# Fitting a minibinder to a Paenibacillus stress protein

The surface our binder covers, on a stress protein from Paenibacillus, is made mostly of two short helices and the loops beside them. It mixes charged and polar side chains with small, nonpolar ones. An 87-residue minibinder meets it largely with its strands.

Target sequence: MYEHLVLLKVKDSFTAEQREETVKKALAFKEEVPGILGISAGVIETENPQHKQGFALALRLTFEDKQACLHYDAHPAHQAFLKEVGPYIEEIIIADYPF

Starting binder: QELFKLTEEEYRELVEDLEEEGFYASLVKGDYVLSIMKRGDRYPVKVYRFDEETGYYYEIGVDLNVKTIEEAVDRAVELVNEAIAAQ

Predicted structure:
Amino acid sequence: MYEHLVLLKVKDSFTAEQREETVKKALAFKEEVPGILGISAGVIETENPQHKQGFALALRLTFEDKQACLHYDAHPAHQAFLKEVGPYIEEIIIADYPF
Amino acid sequence: QELFKLTEEEYRELVEDLEEEGFYASLVKGDYVLSIMKRGDRYPVKVYRFDEETGYYYEIGVDLNVKTIEEAVDRAVELVNEAIAAQ
């Protein structure tokens, strides 16, 4: 199995409504992209600023294997997501690991 | 093998997407996906090919150290052609 963790720091112009829509679109990947075993996504509610570091959104995707993760990276649904959210992204942290 | 090329319009769309709002540009042409990101002072380039038999995109080229937008678009085309030549 292969885990793909994403933290997004976004511009203040990316509204709470847009953030919630982003979460909904990310959760829809489960039905659109083959090889996703599980997904969670949410708006970050961490209270301690030293722990949150200004990050606003989290995504966790569990894939069957690394090739499924690479396929997701190129998939039209993911491309559309990045084109829509991308202009608002200030920072991104990605952790990919086999397990 | 035929060389993979971009039209002038396709080239300009990729350049303009990165110049104006600057995080990500991509293009789907035939079986290929060209993906360019902006990360700090670099433009990571990844290129993929769709395989109809498996239904999967496969990563066929990567260059993480490109320094300008125009070089990134040129590099993406070059990576696809390198992969075609290696077939």

All structures and binding effects here are inferred by computation, and none is observed. Each round tests a swap in the binder against the reference, the best design so far, which at first is the starting binder.

## Round 1: Y24F

It seems from the prediction that Y24F, placed in the reference, is unfavorable to binding. In the first strand, phenylalanine lies against target Q79, L82 and K83, as tyrosine does. Elsewhere, binder D17 gains a salt bridge to target K83, but binder E21 loses target P87, and binder Y56 and Y57 lose target Q67. Removing the hydroxyl may shift the whole fit.

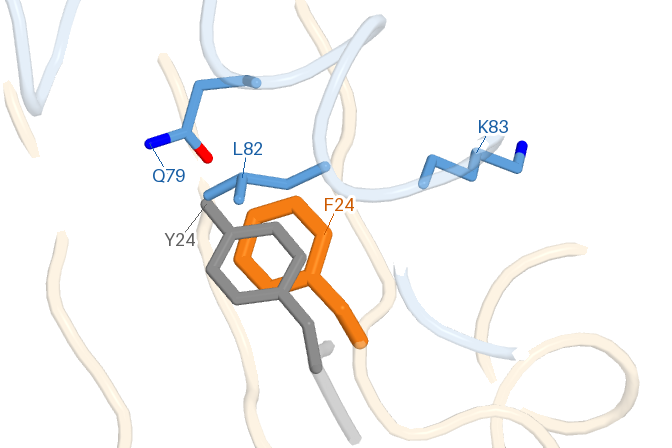
Y24F beside target Q79, L82 and K83, with the old side chain gray, the new one orange and target residues blue. Here and below, any dashes link polar atoms that lie close in one sampled model; a bond that most other predictions lack is treated as absent in the text.

## Round 2: F23L

Within the binder, F23L sharply decreases predicted affinity. The loop residue F23 rests on target G86 and I89, while the leucine variant cannot be placed reliably. Glycine leaves the target's backbone exposed, and a flat ring probably covers it better than a branched chain.

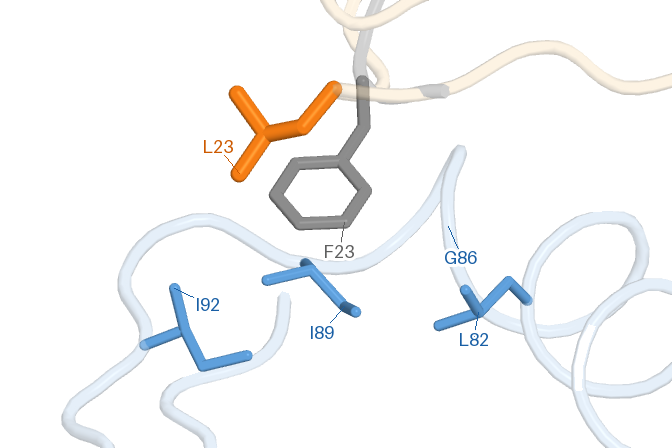
F23L with target L82, G86, I89 and I92.

## Round 3: Y48F

With Y48F, the binder is predicted to hold the target far more firmly. Both rings, in the third strand, touch target D73 and A74, and binder E59 now approaches the like-charged D73. These contacts do not explain the gain, though losing the hydroxyl may spare the cost of burying a polar group. Y48F enters the reference.

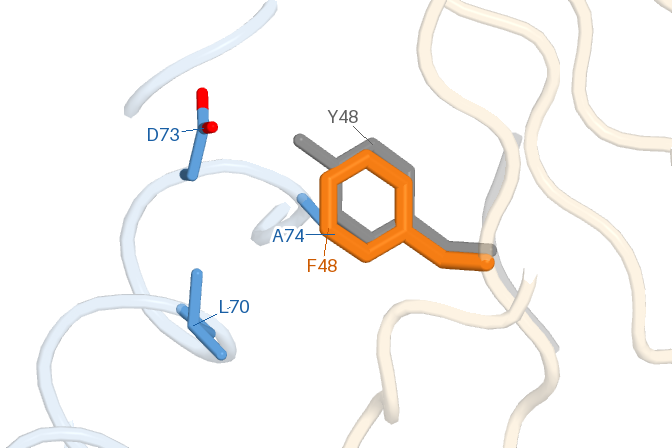
Y48F with target L70, D73 and A74.

## Round 4: V62Q

V62Q appears, in the model, highly unfavorable to binding. V62, in the fourth strand, has no lasting contact with the target, yet the variant's placement becomes uncertain. Contacts offer no explanation; valine favors strands and may support the binder's own fold.

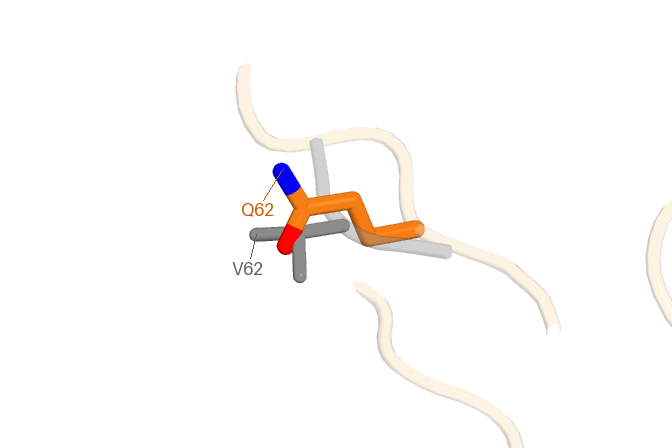
V62Q, with no target residue near enough to draw.

## Round 5: E21L

The E21L swap greatly lowers computed affinity. E21, in the first helix, only grazes target K83 and P87, and leucine leaves no dependable binding arrangement. This position may need a side chain capable of polar interactions.

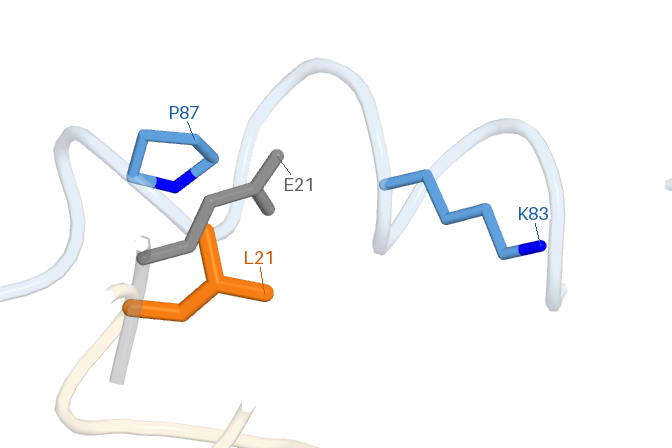
E21L with target K83 and P87.

## Round 6: Y57I

With Y57I, the binder is expected to grip much less firmly. Y57, in the fourth strand, forms backbone hydrogen bonds with target Q67 and H71 and leans against H71 and A74. The isoleucine variant has no clear docking position. It retains the backbone groups, so the missing ring is the likelier cause.

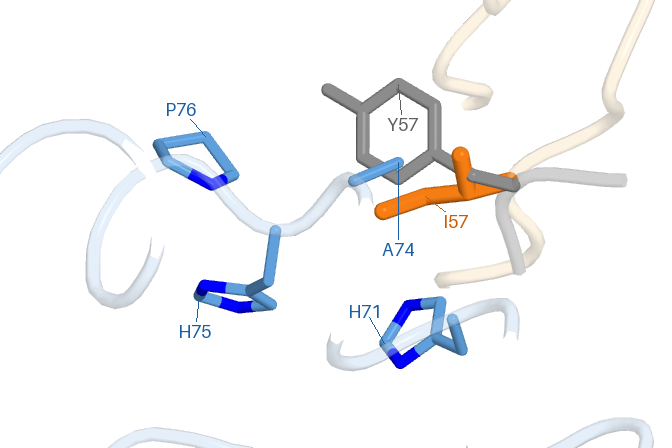
Y57I with target H71, A74, H75 and P76.

## Round 7: F48K

Placed in the reference, F48K is predicted to be strongly unfavorable. F48 covers target D73 and A74; with lysine, the model cannot settle on a complex. Although lysine could pair with aspartate, it probably replaces a broad nonpolar face poorly.

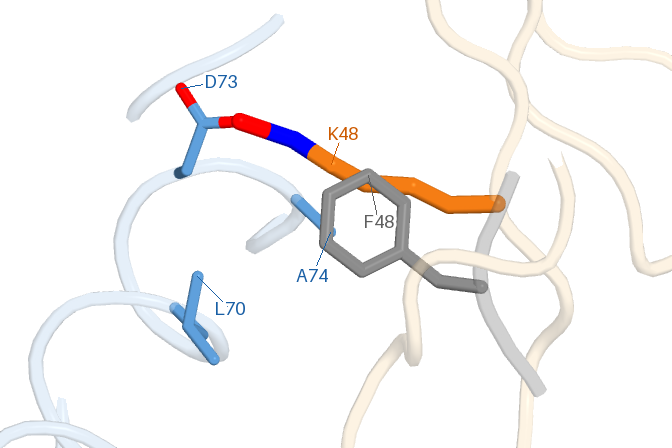
F48K with target L70, D73 and A74.

## Round 8: Y58P

Y58P steeply reduces the binder's modelled affinity. Y58 touches target Q67, and the proline variant finds no trustworthy fit. Proline lacks a backbone NH and may distort the fourth strand, including neighboring Y57, so the loss need not reflect the ring alone.

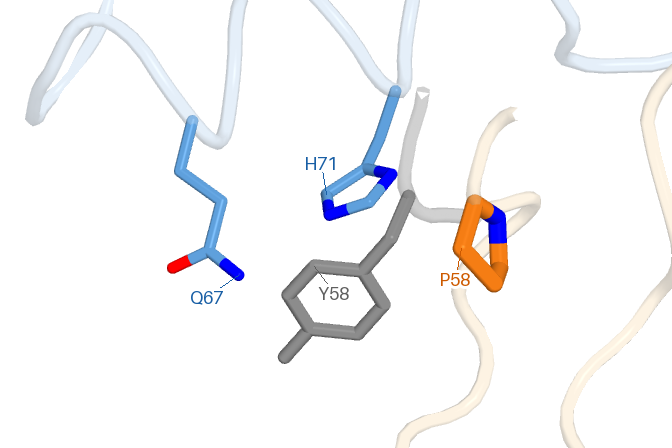
Y58P with target Q67 and H71.

## Round 9: F48R

With F48R, the predicted hold is far weaker. The ring's contacts with target D73 and A74 give way to an uncertain placement. Arginine echoes lysine, suggesting that a nonpolar ring suits this spot better than a positive charge, despite the nearby acid.

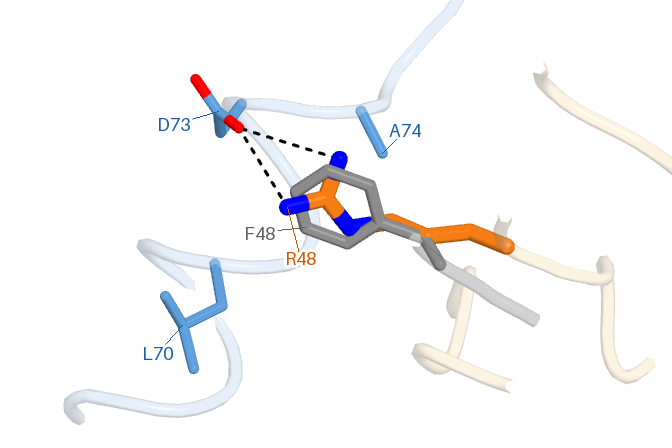
F48R with target L70, D73 and A74.

## Round 10: Y56T

Y56T seems essentially inconsequential for predicted binding. In the fourth strand, tyrosine touches target Q67 and H71, whereas threonine keeps only H71. Binder R39 gains a hydrogen bond to the backbone of target I92. Either that compensates or this ring contributes little. The reference keeps Y56.

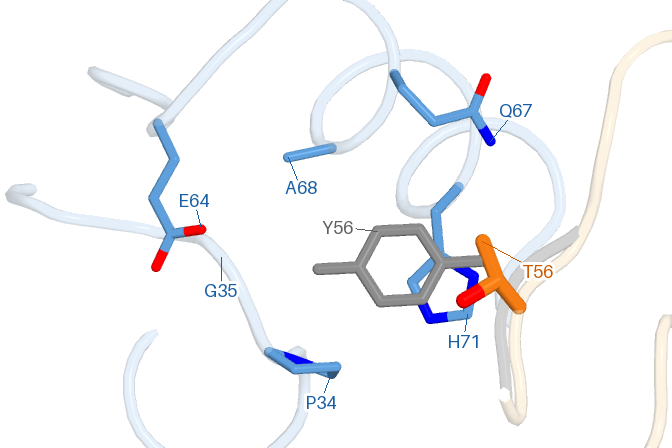
Y56T with target P34, G35, E64, Q67, A68 and H71.

## Round 11: E59V

Within the binder, E59V greatly decreases expected affinity. E59, in the fourth strand, lies against target L70 and near the like-charged D73. Valine would remove that repulsion, yet the complex becomes doubtful. Glutamate's reach or polarity may matter more than the charge conflict.

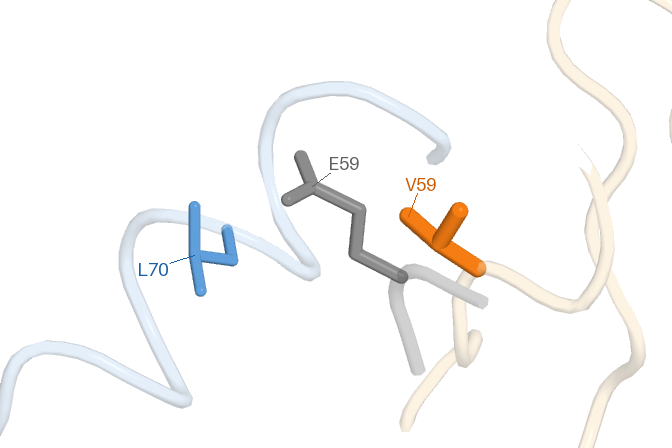
E59V with target L70.

## Round 12: F23W

With F23W, the modelled grip is much looser. Phenylalanine fits against target G86 and I89, but the tryptophan variant has no convincing placement. Since the smaller leucine also fares badly, this site probably selects for size and shape as well as hydrophobicity.

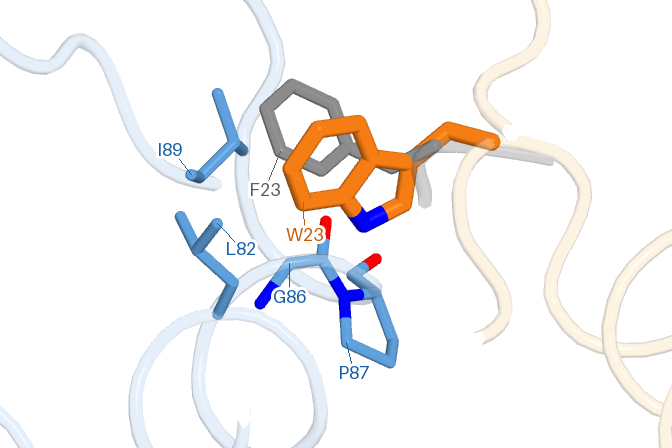
F23W with target L82, G86, P87 and I89.

## Round 13: Y24F

Y24F, placed in a reference that now carries F48, is predicted to be very unfavorable. Y24 still lies along target Q79, L82 and K83, but this time the variant cannot be positioned with confidence. The hydroxyl seems useful in both backgrounds, although no hydrogen bond to the target accounts for it.

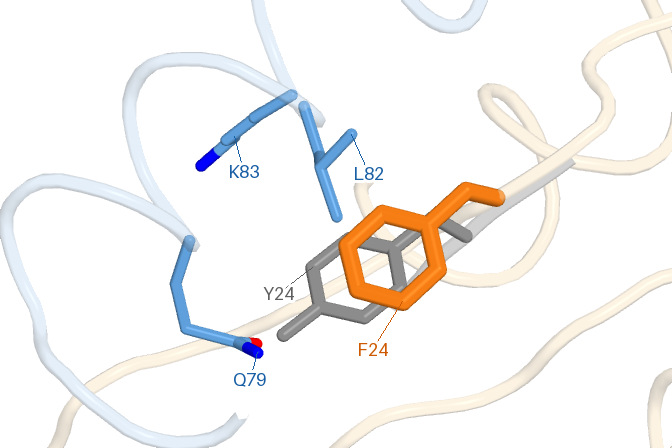
Y24F with target Q79, L82 and K83.

## Round 14: S26L

S26L cuts computed affinity sharply. S26, in the first strand, sits against target Q79 and hydrogen-bonds to Q79 and K83. Leucine yields no reliable complex, plausibly because it adds bulk and cannot replace the hydroxyl's bonds.

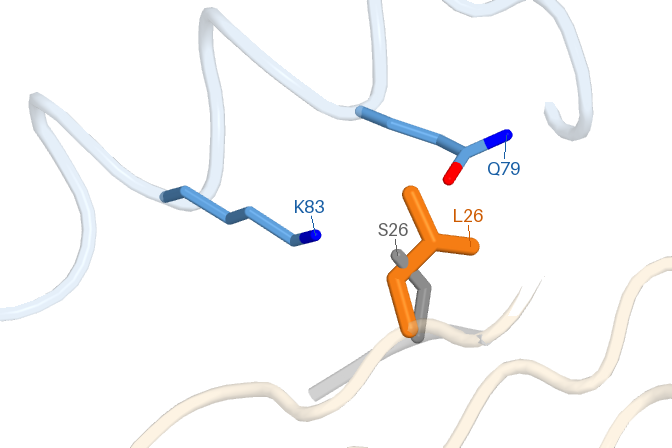
S26L, laid onto the earlier design's pose, with target Q79 and K83.

## Round 15: S26Q

With S26Q, the binder is predicted to hold far less firmly. Glutamine could in principle bond to target Q79 and K83 as serine does, but the variant's position is unresolved. Together with leucine, this suggests there is room only for a short side chain.

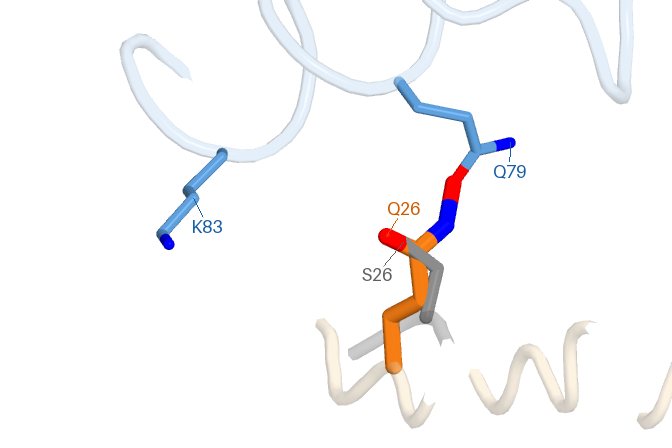
S26Q with target Q79 and K83.

## Round 16: D17E

In the model, D17E appears favorable to binding. D17, in the first helix, makes no consistent target contact, whereas glutamate forms a salt bridge with target K83. Binder S26 also gains a backbone hydrogen bond with K83. The extra methylene probably brings the same charge within easier reach. D17E joins Y48F in the reference.

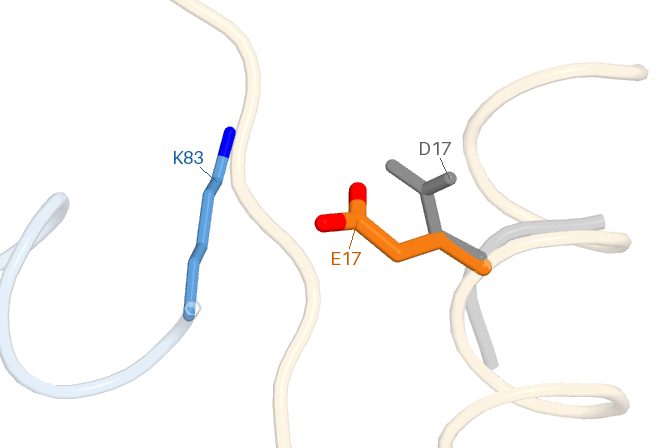
D17E with target K83.

## Round 17: K46F

Within the binder, K46F greatly decreases predicted affinity. K46, in the third strand, forms a salt bridge with target D73, and the phenylalanine variant has no secure placement. A ring cannot pair with that charge, and the lysine may also offset the repulsion from binder E59.

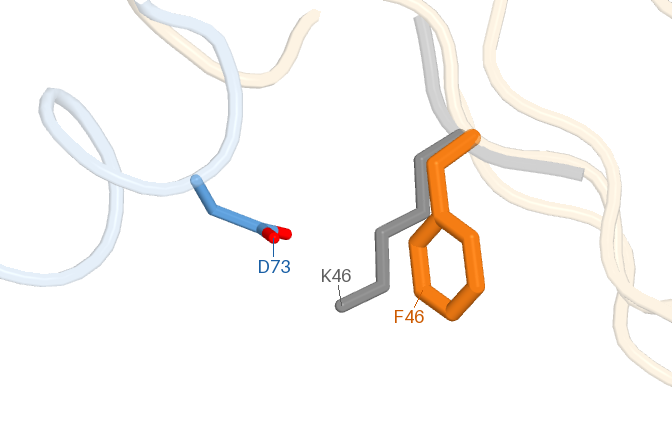
K46F with target D73.

## Round 18: V33W

With V33W, the expected hold weakens greatly. V33, in the second strand, just brushes target A74 and Q79, and tryptophan leaves the docking uncertain. Light contact need not mean spare room: the large ring may crowd the target or neighboring binder residues.

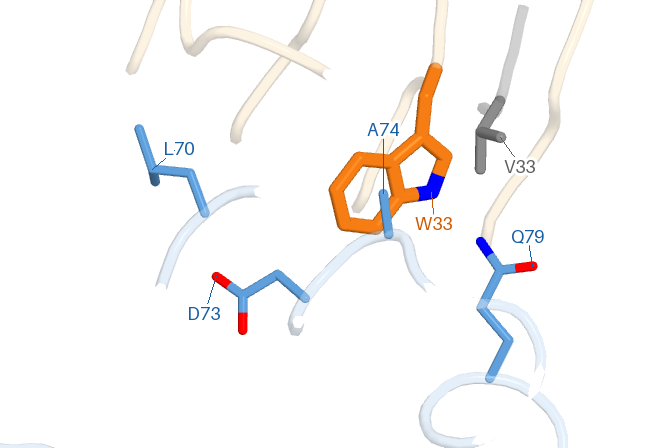
V33W with target L70, D73, A74 and Q79.

## Round 19: E21N

E21N, placed in the reference, is predicted to favor binding. Glutamate touches target P87, while asparagine lies against G86 and P87 and hydrogen-bonds to the backbone of K83. Its amide can donate a hydrogen bond to a backbone carbonyl, which neither charged glutamate nor leucine can do, and this probably explains the gain. E21N is carried forward.

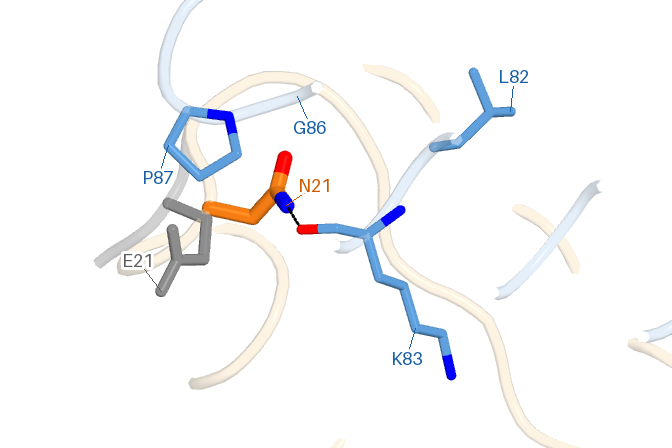
E21N with target L82, K83, G86 and P87.

## The resulting design

The best design overall is D17E+E21N+Y48F. It is predicted to bind far better than the starting binder, and its interface is modelled with confidence.

Final binder: QELFKLTEEEYRELVEELEENGFYASLVKGDYVLSIMKRGDRYPVKVFRFDEETGYYYEIGVDLNVKTIEEAVDRAVELVNEAIAAQ

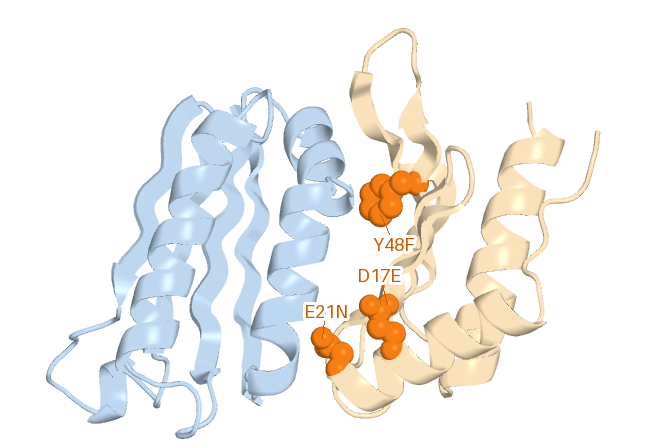
The whole final complex, with the target pale blue, the binder pale orange and the side chains that differ from the start as orange spheres.

## What this target wants from a binder

The predictions favor particular rings at particular sites: binder F23 over target G86, I89 and I92; Y24 along Q79, L82 and K83; F48 over D73 and A74; and Y57 against H71, A74, H75 and P76. The hydroxyl is preferred at position 24 but better absent at 48. The ring at 56 appears replaceable by threonine.

They also favor polar side chains of matched length. Target K83 is served by binder E17 at its charge and N21 at its backbone, while the small S26 bonds to both K83 and Q79. Target D73 pairs with binder K46, and E59 is worth keeping against target L70 despite its like-charged neighbor.

The computed outcomes argue against resizing F23, enlarging S26 or V33, and putting positive charge at 48 or proline at 58. They also discourage the nonpolar replacements tried at 21, 46 and 59, and glutamine at 62, even though that position lies away from the target.